Trp77 presents its broad indole ring from a helix of the target, a bacterial polymerase beta nucleotidyltransferase domain-containing protein. The site also includes the aromatic Phe85, Phe89 and Tyr109 and the acidic Asp52, Asp54, Glu69 and Asp87.

Target sequence: MSKRDIRVLLNDILLAHAKVIITEEVERAGYRVRRILLFGSRARGEARPDSDWDLFVVVDREASFHEREDLASRICWRLAQEGIFADVFVQSEKTVEERKTDTGRLTYYALKEGVPI

The binder, a 93-residue minibinder, meets this site mainly through its first helix.

Starting sequence: MSYKLRKYLAFRLLRKHQFKVIFLGSKAGFSLKEAKDYLKKNFDSIASKLKERFGISISFEEFEKELEELLEELKKNHPDLYNKIERNEYKNQ

Modelled complex:
């Protein structure tokens, strides 16, 4: 097993753990996870070892800006306690469909380069 | 990527970095004051990274405002975490 293969496996283990935490916090808040996308430098293959994880979390129903930011914050804090430093963005499936072609929105870039986890 | 979106992402990265320094500093035995002083001392380096990555220039005033907002969020929404950081109690965990 090459050094590159070991690193890929460790990243997969990390992301599986992050998925568990994200799902738990989303469900605790009264939502369901539709998708979780890894995007940014790690998804593009441009990451340095110290690069953060950019995670775009799609949930089943609409929530206010404050509710989504609060949920993202709780996920971020919990991940950090496990040594996972991620930037977490939460959006509803409906808004994702509305914004998927809008180059002025994060949704466009998250969908363009995002990899499901 | 539009200026508005780049600025949004830059400020979110700034907040995450400020938290990371505070939380890891607390785990390493540094006081909240020491972590805040470290962040302010390193403003130029942090601002340079945001400029390089996002094309966004931040002022020291904006940097301080973000730090204050982070601390208020922790105090309001994560009081147990905030209190342990402020009391330097994470050193033993």
């Amino acid at each position: 097993m090459s050094k590159r293969d070991i690193r890929v496996l460790l990243n997969d283990i990390l992301l599986a753990h992050a998925k568990v935490i994200i799902t738990e916090e989303v469900e605790r808040a009264g939502y369901r996870v539709r998708r979780i996308l890894l995007f940014g430098s790690r998804a593009r293959g441009e990451a340095r070892p110290d690069s953060d994880w950019d995670l775009f979390v799609v949930v089943d129903r609409e929530a206010s800006f404050h509710e989504r930011e609060d949920l993202a914050s709780r996920i971020c804090w919990r991940l950090a306690q496990e040594g996972i430093f991620a930037d977490v963005f939460v959006q509803s499936e409906k808004t994702v469909e509305e914004r998927k072609t809008d180059t002025g929105r994060l949704t466009y870039y998250a969908l363009k380069e995002g990899v499901p986890i | 990527m539009s200026y508005k979106l780049r600025k949004y992402l830059a400020f979110r990265l700034l907040r995450k970095h400020q938290f990371k320094v505070i939380f890891l500093g607390s785990k390493a035995g540094f006081s909240l004051k020491e972590a805040k002083d470290y962040l302010k001392k390193n403003f130029d380096s942090i601002a340079s990274k945001l400029k390089e990555r996002f094309g966004i220039s931040i002022s020291f005033e904006e940097f301080e405002k973000e730090l204050e907002e982070l601390l208020e969020e922790l105090k309001k929404n994560h009081p147990d975490l905030y209190n342990k950081i402020e009391r330097n109690e994470y050193k033993n965990q």

All structures and binding outcomes here are computer predictions, not measurements. Each mutant is made from, and compared with, the baseline: the best design so far.

## Mutant 1: R12Y

Q: In binder helix 1, Arg12 forms salt bridges with the target's Glu69 and Asp87, hydrogen-bonds to the Val88 backbone and rests on Phe89. Does R12Y improve predicted binding, or is it a liability?

A: It's a severe liability, leaving no reliable bound pose. Tyrosine probably cannot replace a positive group that links acids and backbone at once.

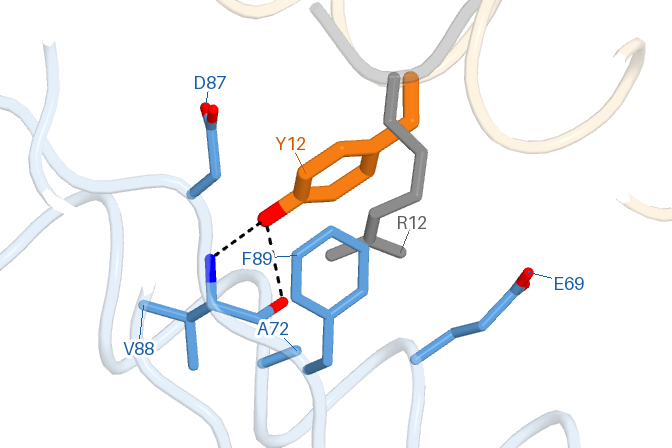
R12Y near target Glu69, Asp87, Val88 and Phe89, with the old side chain gray, the new one orange and target residues blue. The close-ups each come from a single predicted structure, whose polar contacts are dashed; a bond that most other predictions lack is treated as absent in the text.

## Mutant 2: L13K

Q: Leu13, also in binder helix 1, only grazes target Asp52. Does L13K confer improved recognition of the target?

A: Yes, predicted recognition improves greatly, and this becomes the baseline. Lys13 forms a salt bridge with target Asp54, while binder Phe23 gains contact with target Ala80. A positive charge likely suits this acidic patch better than a hydrocarbon.

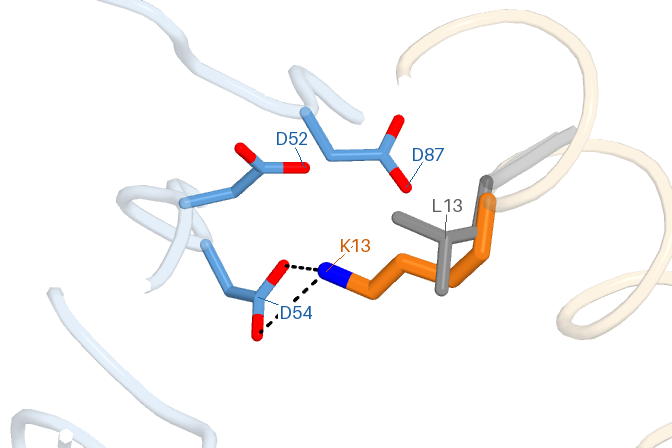
L13K beside target Asp52, Asp54 and Asp87.

## Mutant 3: K20Y

Q: Binder Lys20 hydrogen-bonds to the target's Asp50 backbone and lies against Phe85. What does K20Y do to affinity?

A: It raises predicted affinity and is carried forward. Tyr20 keeps the Phe85 contact and bonds to the target's Ala86 backbone instead. Other contacts shift, with binder Tyr8 reaching target Phe65 and Glu69, so the benefit may not be wholly local.

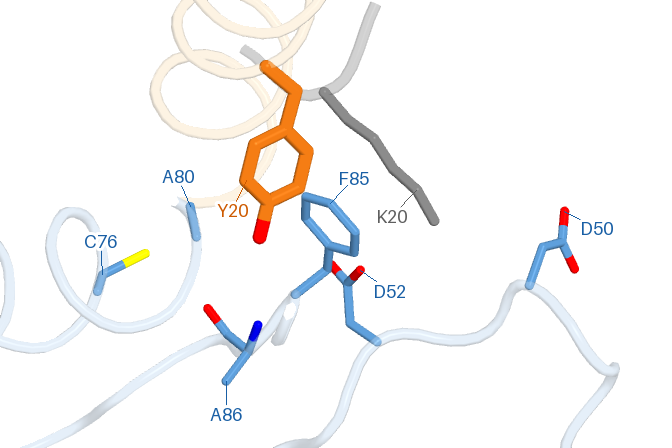
K20Y with target Asp50, Phe85 and Ala86.

## Mutant 4: R12Y/K16Y/H78Q

Q: Binder Arg12 bridges target Glu69 and Asp87, Lys16 pairs with target Asp52, and His78 touches target Arg74 and Trp77. Can you tell me what R12Y/K16Y/H78Q does to affinity?

A: It sharply lowers predicted affinity, and no trustworthy pose emerges. R12Y did this alone, so the other substitutions cannot be judged.

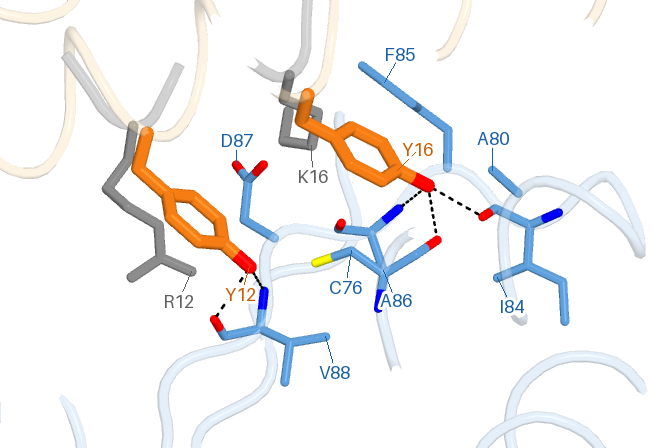
K16Y and R12Y near target Cys76, Phe85, Asp87 and Val88.

## Mutant 5: L81F

Q: Leu81, in binder helix 4, rests against target Gln81. Does L81F improve binding, or is it a liability?

A: Neither; it's predicted to be about neutral, and the baseline stays. Phe81 meets target Trp77, but binder Tyr8 leaves target Phe65 and Glu69. Gains and losses may cancel.

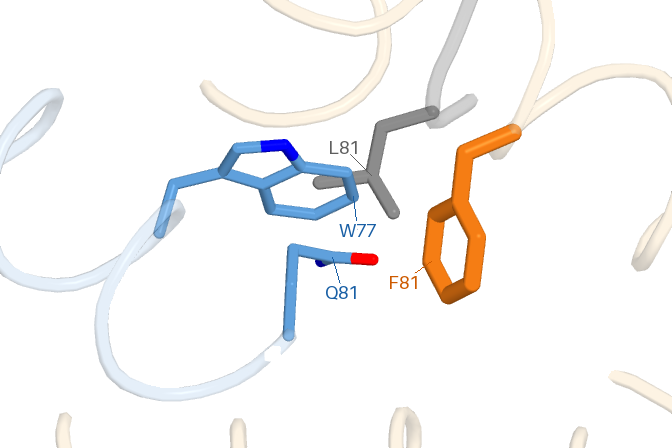
L81F beside target Trp77 and Gln81.

## Mutant 6: E73H

Q: Glu73, in binder helix 3, lies against target Trp77 and hydrogen-bonds to it. Does E73H confer improved recognition?

A: No, modelled recognition worsens. His73 merely brushes target Asp70 and Ser73. Losing the bond to the indole plausibly matters in this baseline.

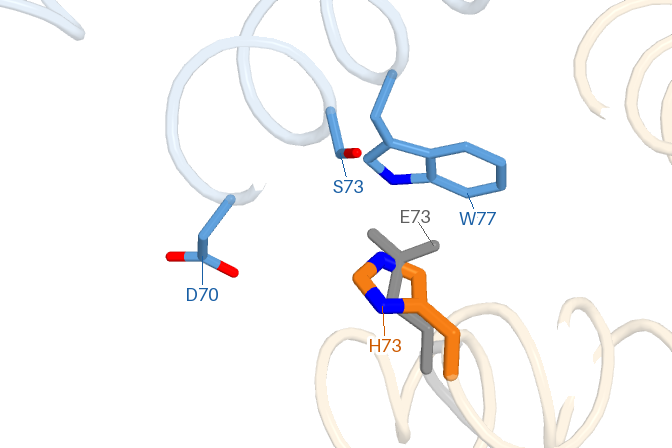
E73H with target Asp70, Ser73 and Trp77.

## Mutant 7: L5K

Q: Early in helix 1, binder Leu5 nestles against target Arg105, Leu106 and Tyr109. What does L5K do to affinity?

A: It lowers predicted affinity steeply. Lys5 hydrogen-bonds to the target's Gly104 backbone but sits near the positive Arg105. Repulsion and lost hydrophobic packing probably outweigh the new bond.

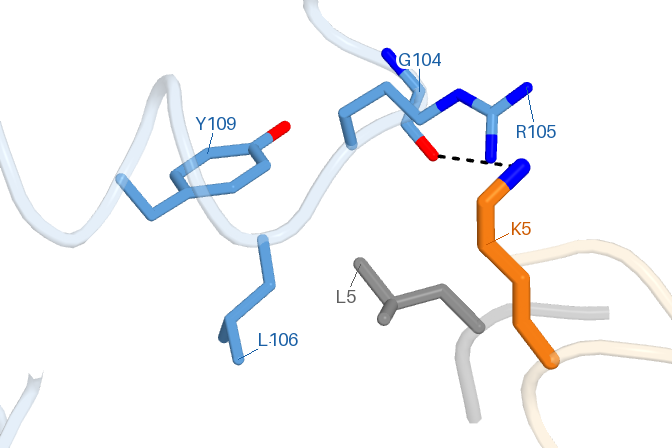
L5K among target Gly104, Arg105, Leu106 and Tyr109.

## Mutant 8: Y90N

Q: Tyr90, in a binder loop, scarcely reaches target Gln81. Can you tell me what Y90N does to affinity?

A: It greatly lowers computed affinity. Asn90 has no lasting target contact, and binder Arg15 and Leu81 lose target Trp77 and Gln81, respectively. The contacts do not explain so large a drop.

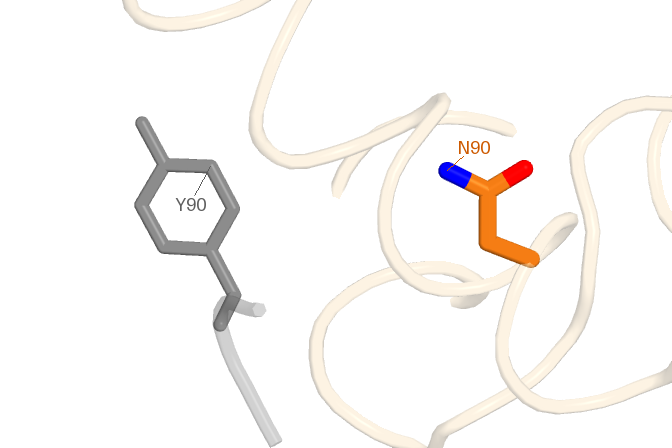
Y90N, with the old binder laid onto the new pose and no target residue close enough to draw.

## Mutant 9: F23L/L74D/H78L

Q: Binder Phe23 touches target Gln81, while binder Leu74 and His78 lean on target Trp77. Does F23L/L74D/H78L improve binding, or is it a liability?

A: It's a major predicted liability. Leu78 still meets Trp77, but Leu23 only skims target Ala80, and Asp74 finds no steady partner. Placing a charge where leucine covered the indole may be costly, though no substitution is isolated.

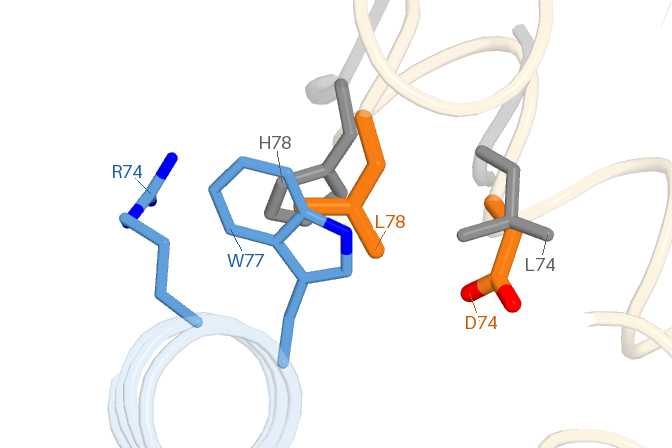
H78L and L74D near target Arg74 and Trp77.

## Mutant 10: K16L/E73H/L81F

Q: Binder Lys16 pairs with the target's Asp52 and touches its Cys76 and Asp87; Glu73 bonds to target Trp77, and Leu81 meets target Gln81. Does K16L/E73H/L81F confer improved recognition?

A: Yes, predicted recognition improves, and all three substitutions enter the baseline. Leu16 lies against target Asp87 and Phe81 against Trp77, while His73 grazes target Ser73. Separately, E73H hurt and L81F was neutral, suggesting that the gain comes from K16L or from the combination.

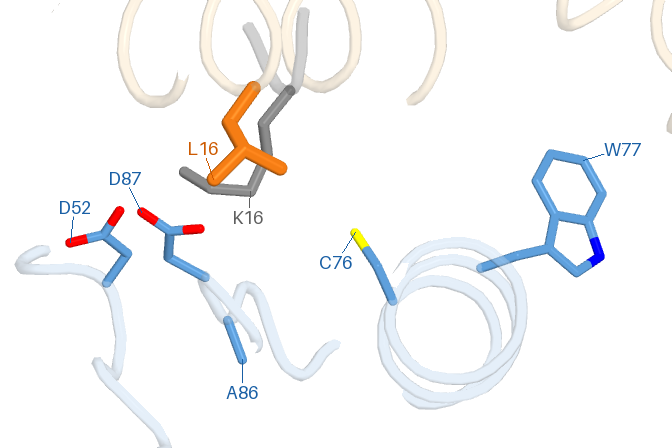
K16L with target Asp52, Cys76 and Asp87.

## Mutant 11: R12G

Q: Binder Arg12 still engages target Glu69, Asp87, Val88 and Phe89. What does R12G do to affinity?

A: It lowers predicted affinity drastically, with no dependable pose. Glycine removes the side chain behind those contacts and may also loosen the helix.

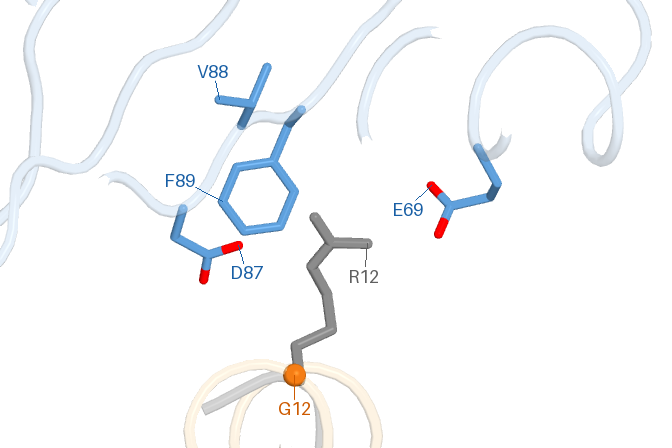
R12G laid onto the earlier design's pose, with target Glu69, Asp87, Val88 and Phe89.

## Mutant 12: M1V/R12N/L24I

Q: Binder Met1 touches target Tyr109, Arg12 bridges target Glu69 and Asp87, and Leu24 meets target Phe85. Can you tell me what M1V/R12N/L24I does to affinity?

A: It severely lowers expected affinity, and the binder's placement becomes uncertain. Given the other substitutions at position 12, the short, uncharged asparagine is the likeliest cause.

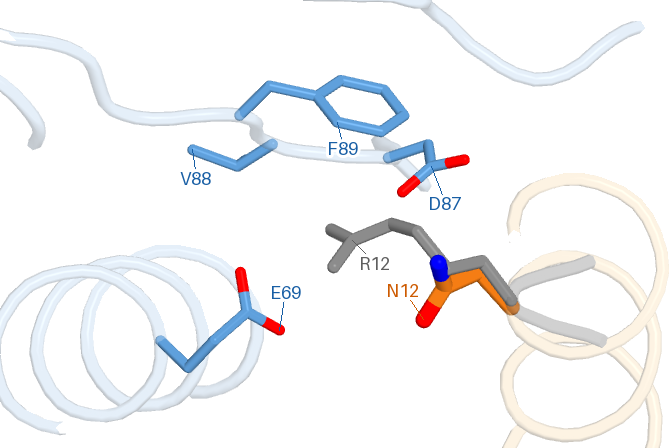
R12N laid onto the earlier design's pose, with target Glu69, Asp87, Val88 and Phe89.

## Mutant 13: L9F

Q: In binder helix 1, Leu9 sits against target Phe89 and Leu106. Does L9F improve binding, or is it a liability?

A: It's a predicted liability. Phe9 keeps the same partners, but binder Lys13 loses its packing against target Asp87. The bulkier ring may nudge the helix.

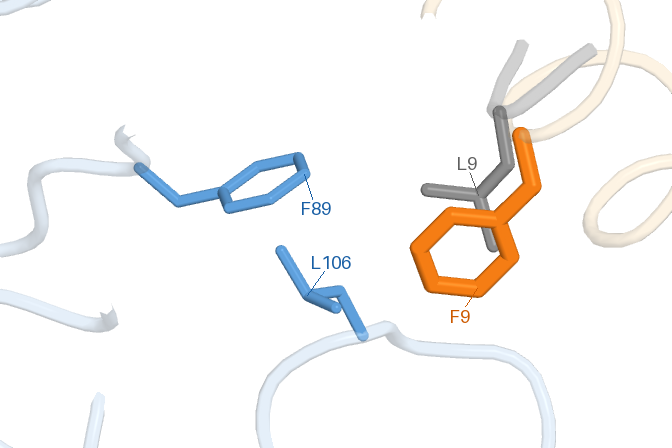
L9F beside target Phe89 and Leu106.

## Mutant 14: Y20K/L24M/R53H

Q: Binder Tyr20 and Leu24 contact target Phe85, with Tyr20 also bonding to the target's Ala86 backbone. Arg53, in binder helix 2, brushes target Asp54. Does Y20K/L24M/R53H confer improved recognition?

A: Yes, modelled recognition improves, making this the baseline. Lys20 and Met24 both touch Phe85, while His53 has no persistent target contact. Binder Leu16 gains target Asp52, Phe85 and Ala86, though Lys13 loses target Asp87. Closer seating of Leu16 may offset the lost tyrosine bond, but no single substitution can be credited.

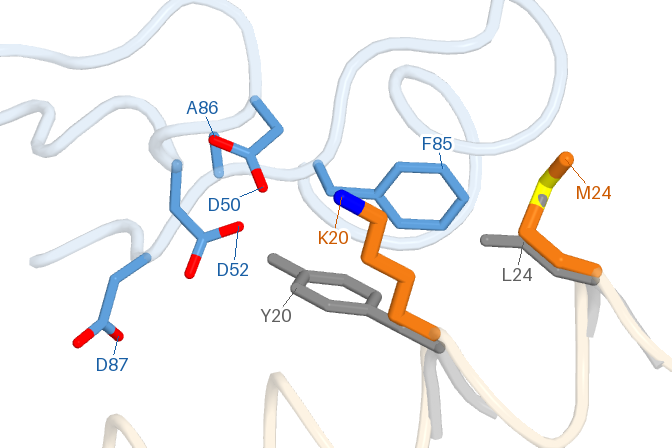
Y20K and L24M near target Asp50, Asp52, Phe85 and Ala86.

## Mutant 15: F23Y

Q: Binder Phe23 now lies against target Trp77, Ala80, Gln81 and Phe85. What does F23Y do to affinity?

A: Nothing meaningful; predicted affinity holds steady, and the baseline keeps phenylalanine. Tyr23 has the same partners, so the hydroxyl apparently adds little.

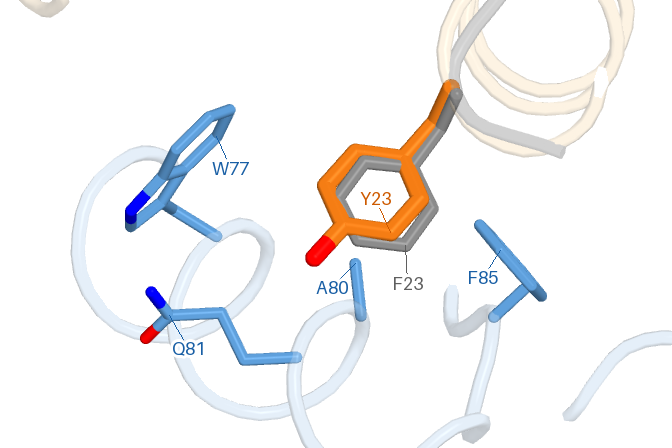
F23Y among target Trp77, Ala80, Gln81 and Phe85.

## Mutant 16: M1L/K13Q/L16V

Q: Binder Met1 touches target Tyr109, Lys13 pairs with target Asp52 and Asp54, and Leu16 covers target Asp52, Phe85, Ala86 and Asp87. Can you tell me what M1L/K13Q/L16V does to affinity?

A: It lowers predicted affinity. Leu1 and Val16 retain those partners, but Gln13 only skims target Asp87. The lost salt bridges are the probable cause, although K13Q is not tested alone.

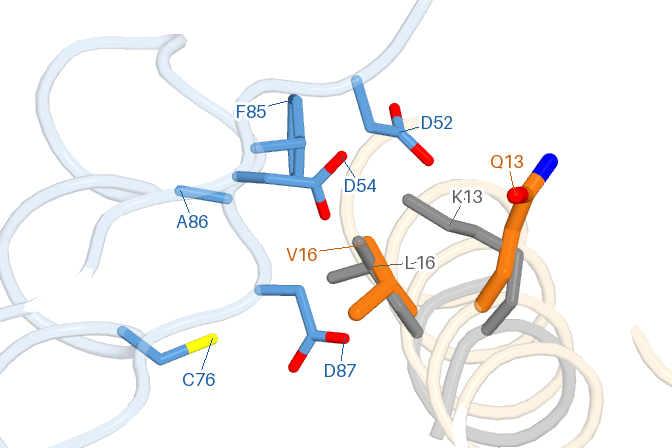
L16V and K13Q with target Asp52, Asp54, Phe85 and Asp87.

## Mutant 17: F81V

Q: Binder Phe81 leans on target Trp77. Does F81V improve binding, or is it a liability?

A: It's a liability in the prediction. Val81 still reaches Trp77, but binder Phe19 loses target Cys76 and Phe23 loses target Gln81. Valine may be too small to support the surrounding packing.

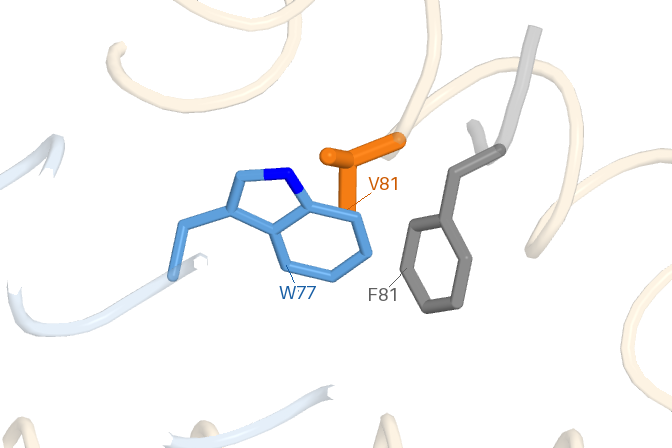
F81V beside target Trp77.

## Mutant 18: F19I

Q: In binder helix 1, Phe19 spans target Cys76, Trp77, Ala80 and Phe85. Does F19I confer improved recognition?

A: No, predicted recognition worsens. Ile19 keeps only Trp77, which binder Phe23 no longer touches. A compact, branched side chain probably cannot cover the surface that the ring does.

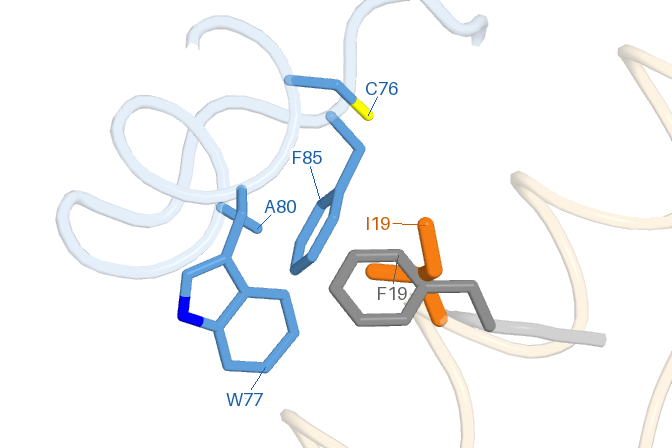
F19I among target Cys76, Trp77, Ala80 and Phe85.

## What this target wants

The best design overall is mutant 14, predicted to bind far better than the start. It carries L13K/K16L/L24M/R53H/E73H/L81F, with position 20 back at lysine.

Final sequence: MSYKLRKYLAFRKLRLHQFKVIFMGSKAGFSLKEAKDYLKKNFDSIASKLKEHFGISISFEEFEKELEELLEHLKKNHPDFYNKIERNEYKNQ

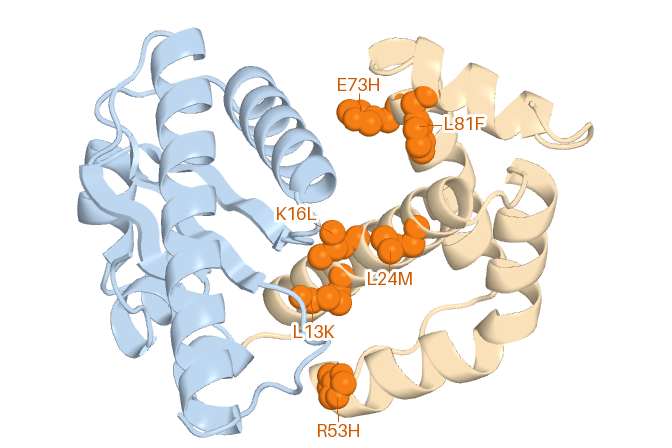
The final complex, with the target pale blue, the binder pale orange and side chains that differ from the start as orange spheres.

The predictions favor a first helix that places positive charges against the target's acids: binder Arg12 facing target Glu69 and Asp87, and binder Lys13 facing target Asp52 and Asp54. Every mutant lacking Arg12 loses a reliable pose.

On either side, they favor hydrophobic packing. Binder Leu5 and Leu9 suit the target's Phe89, Leu106 and Tyr109 patch. Aromatic rings at binder positions 19 and 23 cover target Trp77, Ala80 and Phe85, supported by a large nonpolar residue at binder position 81. Binder Leu16 and Met24 also meet target Phe85, though both arrive only in combinations.

The predictions disfavor replacing Arg12, putting positive charge beside target Arg105, enlarging binder Leu9 to a ring, and shrinking binder Phe19 or Phe81 to a beta-branched residue. They also favor keeping binder Tyr90, despite its slight contact with the target.